# Substitutions in a minibinder against a Brachionus cystatin domain-containing protein

The target is a cystatin domain-containing protein from Brachionus.

Target sequence: MKIQFLIFLSLAALAYGKSQCVQSESHESEQSENLHVGNQKPLSIEELNLDTIIQTALNATHLYNLQDNSTKNYYKLVCIKSGTSQLVAGVIYRLNVTLQKTECLKSDLFGENLESGDDSGLLSMRSLDNIENCKLSTETQDIVLKVLSTPWKKVFYQLV

Starting binder sequence: NDEEELEELRKAYKKFRESFEEAEDKKERKKGLKKMAEFLEKNKELKERFPYLWNIIIQMLIIIELILAQ

All structures here are predicted, and every binding outcome is computed from them rather than measured.

## Mutant 1

With R to K at position 10, A to F at position 37 and E to Q at position 65, predicted binding drops relative to the starting design, our baseline. Binder position 10, in helix 1, makes no stable contact either way. A37 in helix 2 and E65 in helix 3 rest against target F5 and I3, respectively, and neither replacement keeps its contact. The binder also shifts, so the larger phenylalanine may not fit where alanine does.

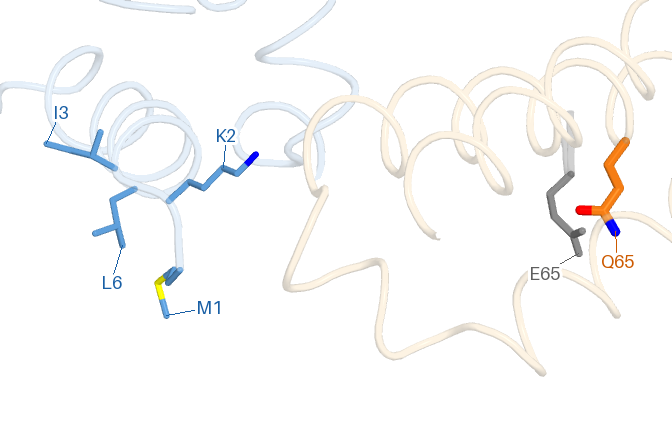
E to Q at position 65 near target I3 and L6, with the old side chain gray, the new one orange and target residues blue. Dashes in these pictures mark polar contacts in a single prediction; a bond that most other predictions lack is treated as absent in the text.

## Mutant 2

The mutant with E to D at position 21 and I to L at position 62 is a worse predicted binder than the baseline. Binder E21 in helix 1 lies against target W152, and binder I62 in helix 3 against target L6. Shortening one and rebranching the other could loosen both contacts, but the mutant has no reliable placement to inspect.

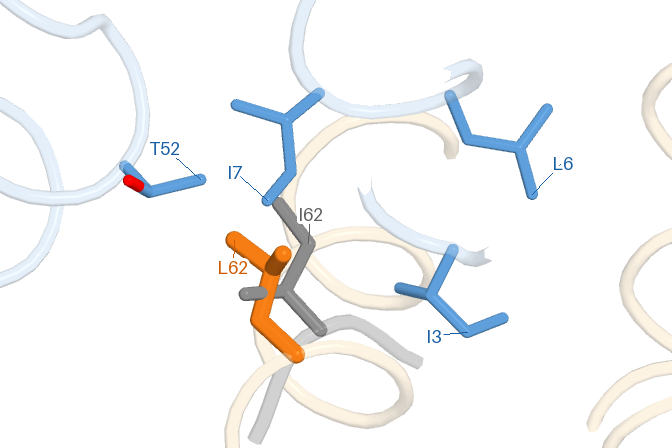
I to L at position 62, with target I3, L6, I7 and T52.

## Mutant 3

For L to N at position 61 and I to Y at position 64, modelled binding deteriorates sharply. In helix 3, binder L61 contacts target L6, while binder I64 only grazes target W152. The mutant's position is uncertain, though polar asparagine would plausibly be a poor partner for a leucine.

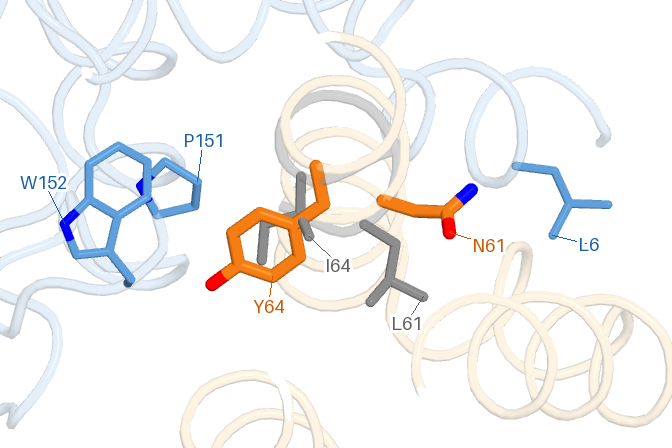
L to N at position 61 and I to Y at position 64, with target L6, P151 and W152.

## Mutant 4

Q to L at position 59 and M to L at position 60 give a complex predicted to be far looser than the baseline. In helix 3, binder Q59 hydrogen-bonds to target T56 and Y157, and binder M60 touches target P151. No dependable arrangement emerges, but leucine's side chain cannot make glutamine's hydrogen bonds, which may explain the loss.

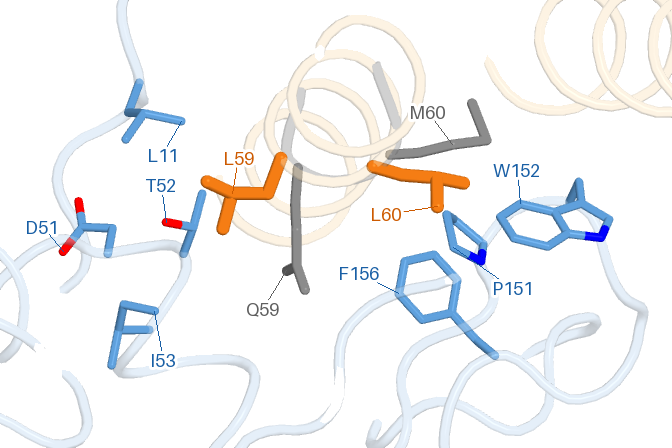
Q to L at position 59 and M to L at position 60, overlaid on the earlier pose, near target T52, P151 and F156.

## Mutant 5

With Y to L at position 52 and M to L at position 60, predicted binding rises greatly, and both substitutions enter the baseline. Binder Y52 in helix 3 hydrogen-bonds to target N59 and the backbone of target L123. Leucine gives up those bonds, keeps contact with target Q55 and M125, adds target L122 and S124, and bonds to Q55 through its backbone. Binder L60 now reaches target W152 as well as P151.

Closer nonpolar packing may outweigh the lost bonds, although neither substitution is tested alone. L60 is also in mutant 4, which makes L59 the likelier problem there.

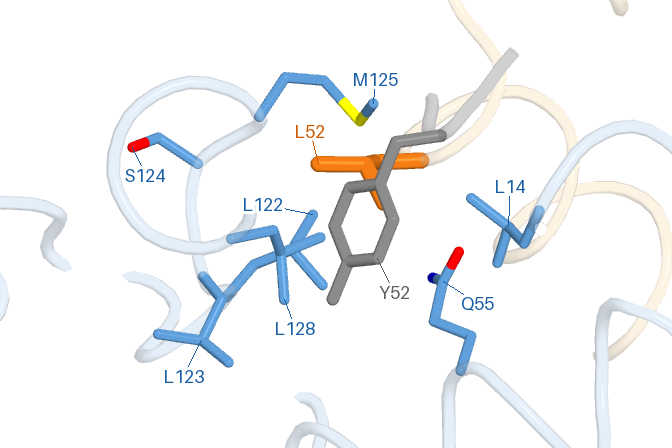
Y to L at position 52, with target Q55, L122, L123, S124 and M125.

## Mutant 6

E to D at position 48 with L to I at position 60 makes a much worse predicted binder. Binder E48 in helix 2 only brushes target A13, whereas binder L60 sits against target P151 and W152. Isoleucine branches closer to the backbone and may fit that surface poorly, but there is no trustworthy model of the complex to check.

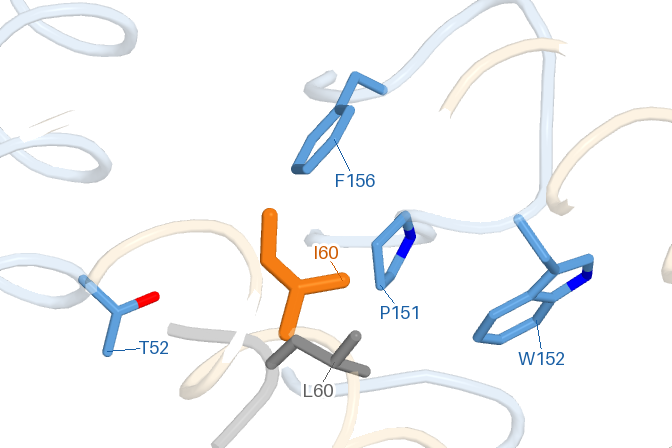
L to I at position 60, with target P151, W152 and F156.

## Mutant 7

For I to T at position 56 and Q to T at position 59, computed binding weakens greatly. Binder I56 in helix 3 contacts target L122, P151, F156 and Y157. Threonine gains a hydrogen bond to target Q55 but loses P151 and Y157. Binder position 59 also leaves target P151, touching F156 instead. These short side chains probably cover too little of the patch.

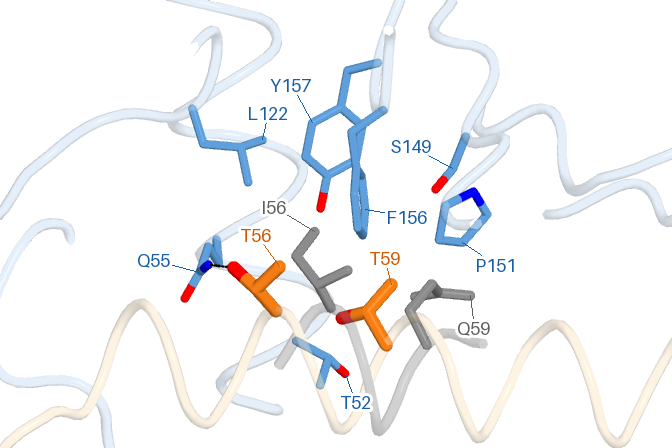
I to T at position 56 and Q to T at position 59, with target Q55, L122, P151 and F156.

## Mutant 8

Y to L at position 13, Q to E at position 59 and I to V at position 63 are together predicted to bind far more loosely. Binder Y13 in helix 1 contacts target F156 and hydrogen-bonds to the backbone of target P151, a bond leucine cannot make. In helix 3, binder Q59 touches target P151, and binder I63 meets target G90, V91, P151 and W152. The mutant cannot be placed reliably, leaving the cause open.

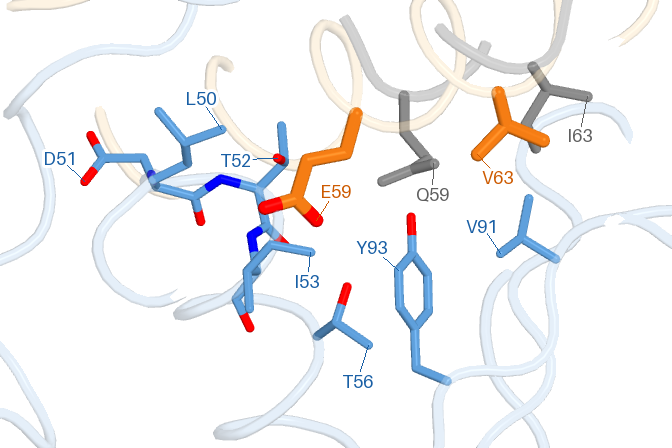
Q to E at position 59 and I to V at position 63, overlaid on the earlier pose, near target T52, V91 and Y93.

## Mutant 9

With I to R at position 56, Q to E at position 59 and I to V at position 63, predicted binding rises greatly, and all three join the baseline. The binder settles differently. Its R56 keeps contact with target L122 and F156 and hydrogen-bonds to the backbone of target L123. Binder E59 bonds to target Y93 and S149, whose hydroxyls suit a carboxylate. Binder V63 retains isoleucine's partners.

Mutant 8 shares E59 and V63, so their success seems to depend on having R56, keeping Y13, or both.

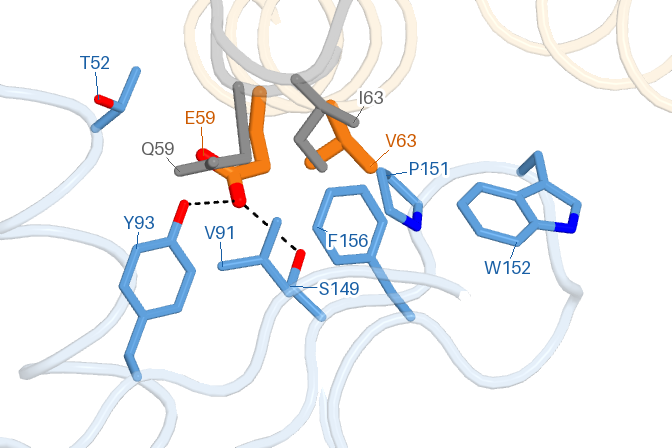
Q to E at position 59 and I to V at position 63, with target V91, Y93, S149, P151 and W152.

## Mutant 10

The mutant with K to R at position 47 and L to Y at position 52 is a worse predicted binder. In helix 2, binder R47 forms a salt bridge with target D51, which lysine hardly reaches. Binder Y52 regains its bond to the backbone of target L123, but binder R56 loses its own. The two may compete for that backbone, so added polar contacts need not bring a net gain.

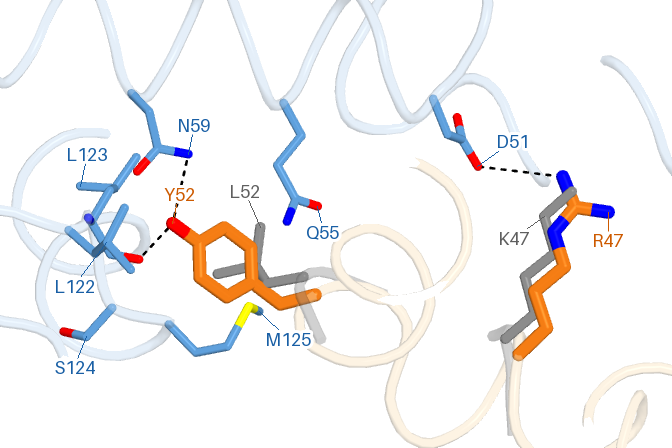
K to R at position 47 and L to Y at position 52, with target D51, Q55, L123 and M125.

## Mutant 11

For E to K at position 7, Y to L at position 13 and F to Y at position 20, all in helix 1, modelled binding deteriorates. Binder position 7 has no stable contact before or after. Position 13 loses target F156, and position 20 loses target W152. As the binder shifts, its R17 and E21 also leave target W152, suggesting a weaker hold on that loop.

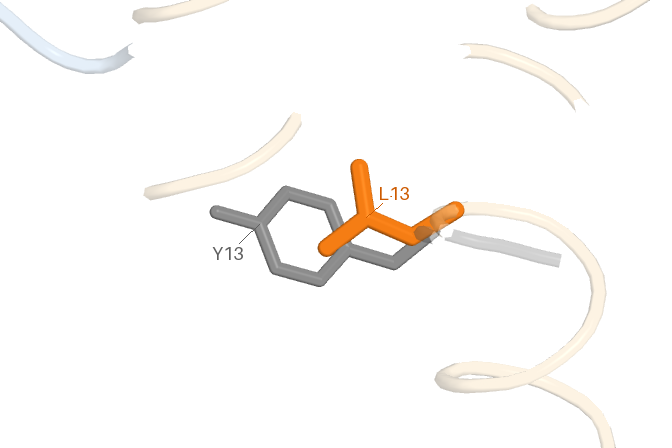
Y to L at position 13, with the old binder overlaid on the new pose and no target residue near enough to draw.

## Mutant 12

R to K at position 10, Y to L at position 13 and I to L at position 58 give a looser predicted complex. Binder position 10 stays free of lasting contacts. In helix 3, binder L58 adds target L6 and S10 to isoleucine's contact with target T52. However, the binder moves, its L13 misses target F156, and its R17 and F20 leave target W152. Every mutant carrying L13 falls behind, hinting that tyrosine helps anchor helix 1.

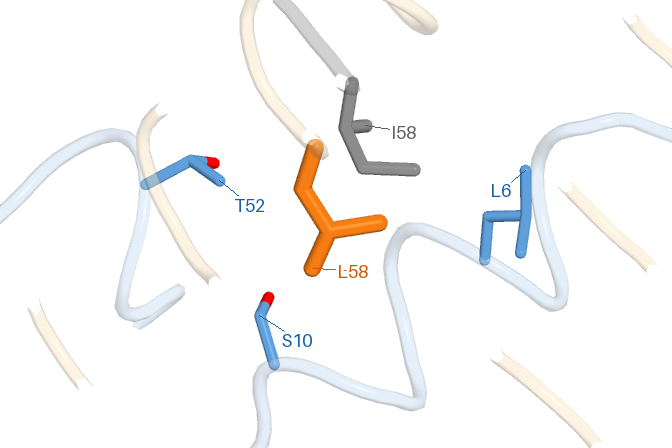
I to L at position 58, with target L6, S10 and T52.

## Mutant 13

With E to W at position 48, E to N at position 59 and V to I at position 63, predicted binding drops steeply. Binder E48 touches target F8, and binder V63 nestles by target V91 and W152; both replacements add bulk. Asparagine, shorter and neutral, may miss the bonds binder E59 makes to target Y93 and S149. Without a reliable placement, these remain guesses.

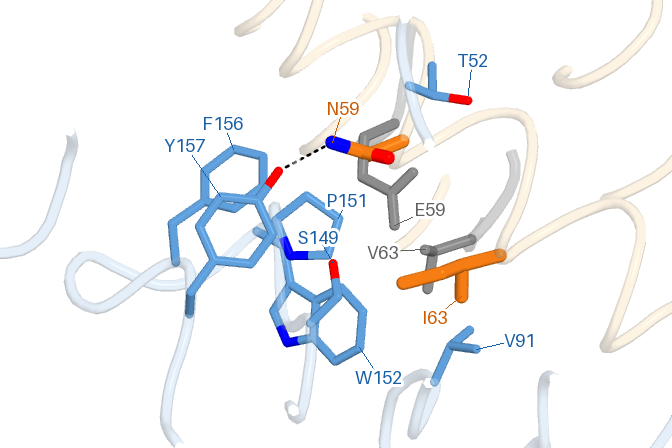
E to N at position 59 and V to I at position 63, with target V91, S149, P151 and W152.

## Mutant 14

Y to W at position 13, K to Y at position 47 and I to Q at position 62 make a much worse predicted binder. In the baseline, these positions respectively contact target F156, skim target D51 and contact target T52. A larger ring at 13 or a polar group at 62 could disturb packing, but the model is too uncertain to tell.

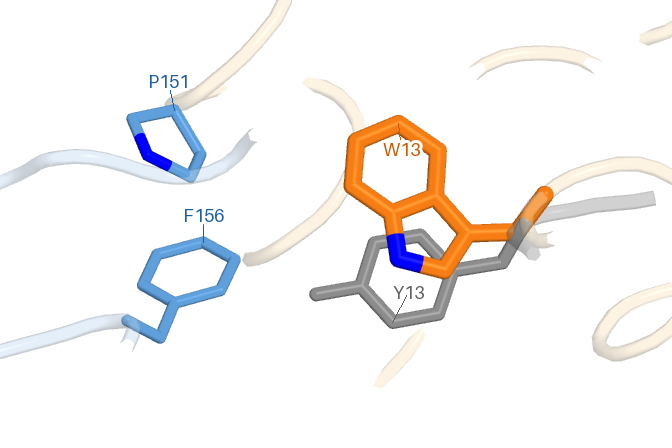
Y to W at position 13, overlaid on the earlier pose, with target P151 and F156.

## Mutant 15

For E to K at position 7 and I to L at position 67, computed binding is essentially unchanged, so the baseline stays. Binder position 7 still makes no lasting contact. In helix 3, binder L67 keeps target W152 and adds target L87 and A89, while binder R10 and R56 gain salt bridges to target D119. The extra contacts do not explain the flat result.

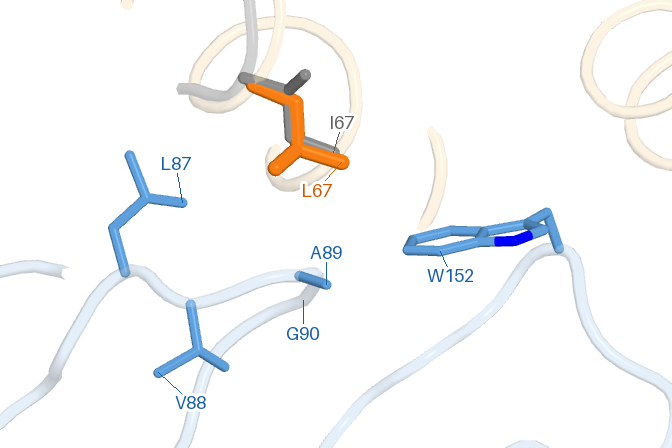
I to L at position 67, with target L87, A89 and W152.

## Mutant 16

R to Q at position 17 with E to S at position 48 is probably indistinguishable from the baseline in predicted binding, and is not kept. In helix 1, binder Q17 still touches target W152 and trades arginine's packing against target P151 for a hydrogen bond to its backbone. Binder S48 loses target F8, while binder K47 gains a salt bridge to target D51. Neither original side chain appears essential.

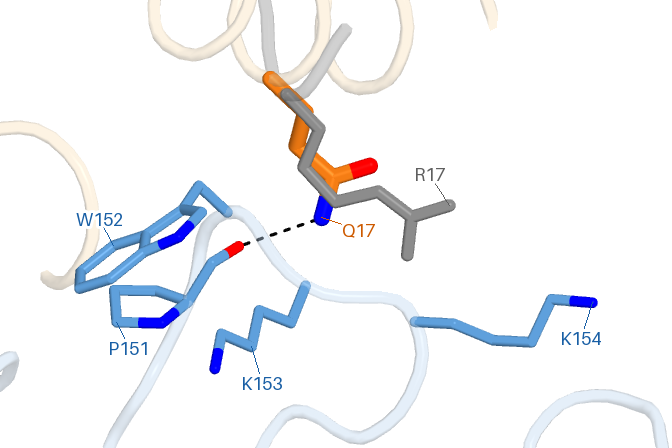
R to Q at position 17, with target P151, W152 and K153.

## Mutant 17

With N to A at position 55, L to Q at position 60 and L to A at position 66, predicted binding drops steeply. In helix 3, binder N55 hydrogen-bonds to target Q55, binder L60 lies against target P151 and W152, and binder L66 meets target L87. No dependable complex emerges, plausibly because the mutant removes both a hydrogen bond and nonpolar surface.

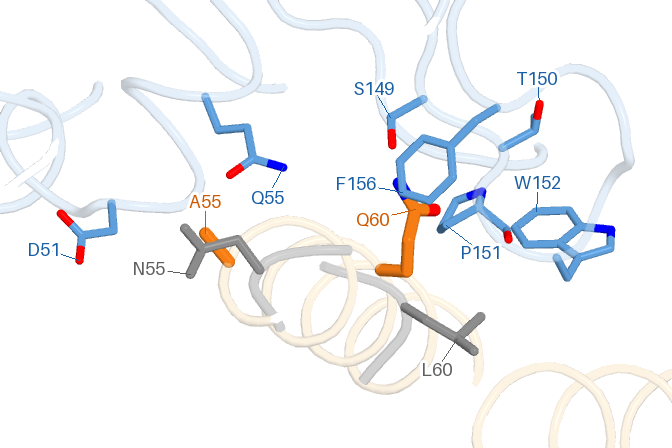
N to A at position 55 and L to Q at position 60, overlaid on the earlier pose, with target Q55, P151 and W152.

## The final design and what this target favors

The best design is mutant 9, carrying L52, R56, E59, L60 and V63. Its interface is confidently modelled, and it is predicted to bind far better than the start.

Final binder sequence: NDEEELEELRKAYKKFRESFEEAEDKKERKKGLKKMAEFLEKNKELKERFPLLWNRIIELLIVIELILAQ

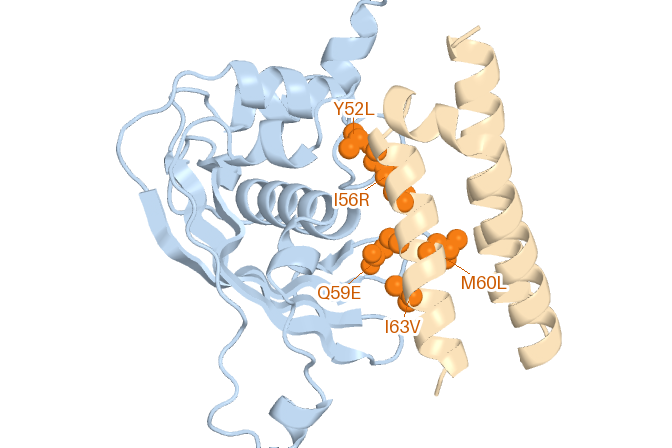
The final complex, with the target pale blue, the binder pale orange and the side chains that differ from the start as orange spheres.

The predictions favor a binder whose helices 1 and 3 enclose the target loop bearing P151, W152 and F156. Binder helix 1 supplies aromatic rings at 13 and 20. Binder helix 3 supplies leucine at 60, compact valine at 63, and nonpolar side chains at 66 and 67, against target L87 and W152 respectively. At binder position 52, leucine is favored over tyrosine beside target Q55 and M125.

The favored polar side chains both pack and hydrogen-bond: binder N55 with target Q55, binder R56 with the backbone of target L123, and binder E59 with target Y93 and S149. Binder positions 7, 17, 48 and 67 appear to tolerate some change.

The predictions discourage leucine at binder position 13, threonine at 56, leucine, threonine or asparagine at 59, and isoleucine or glutamine at 60. Each was tested alongside other substitutions, so these cautions are inferences. Extra salt bridges or contacts at the edges bring no predicted gain here, least of all when the hold on the target's W152 loop slips.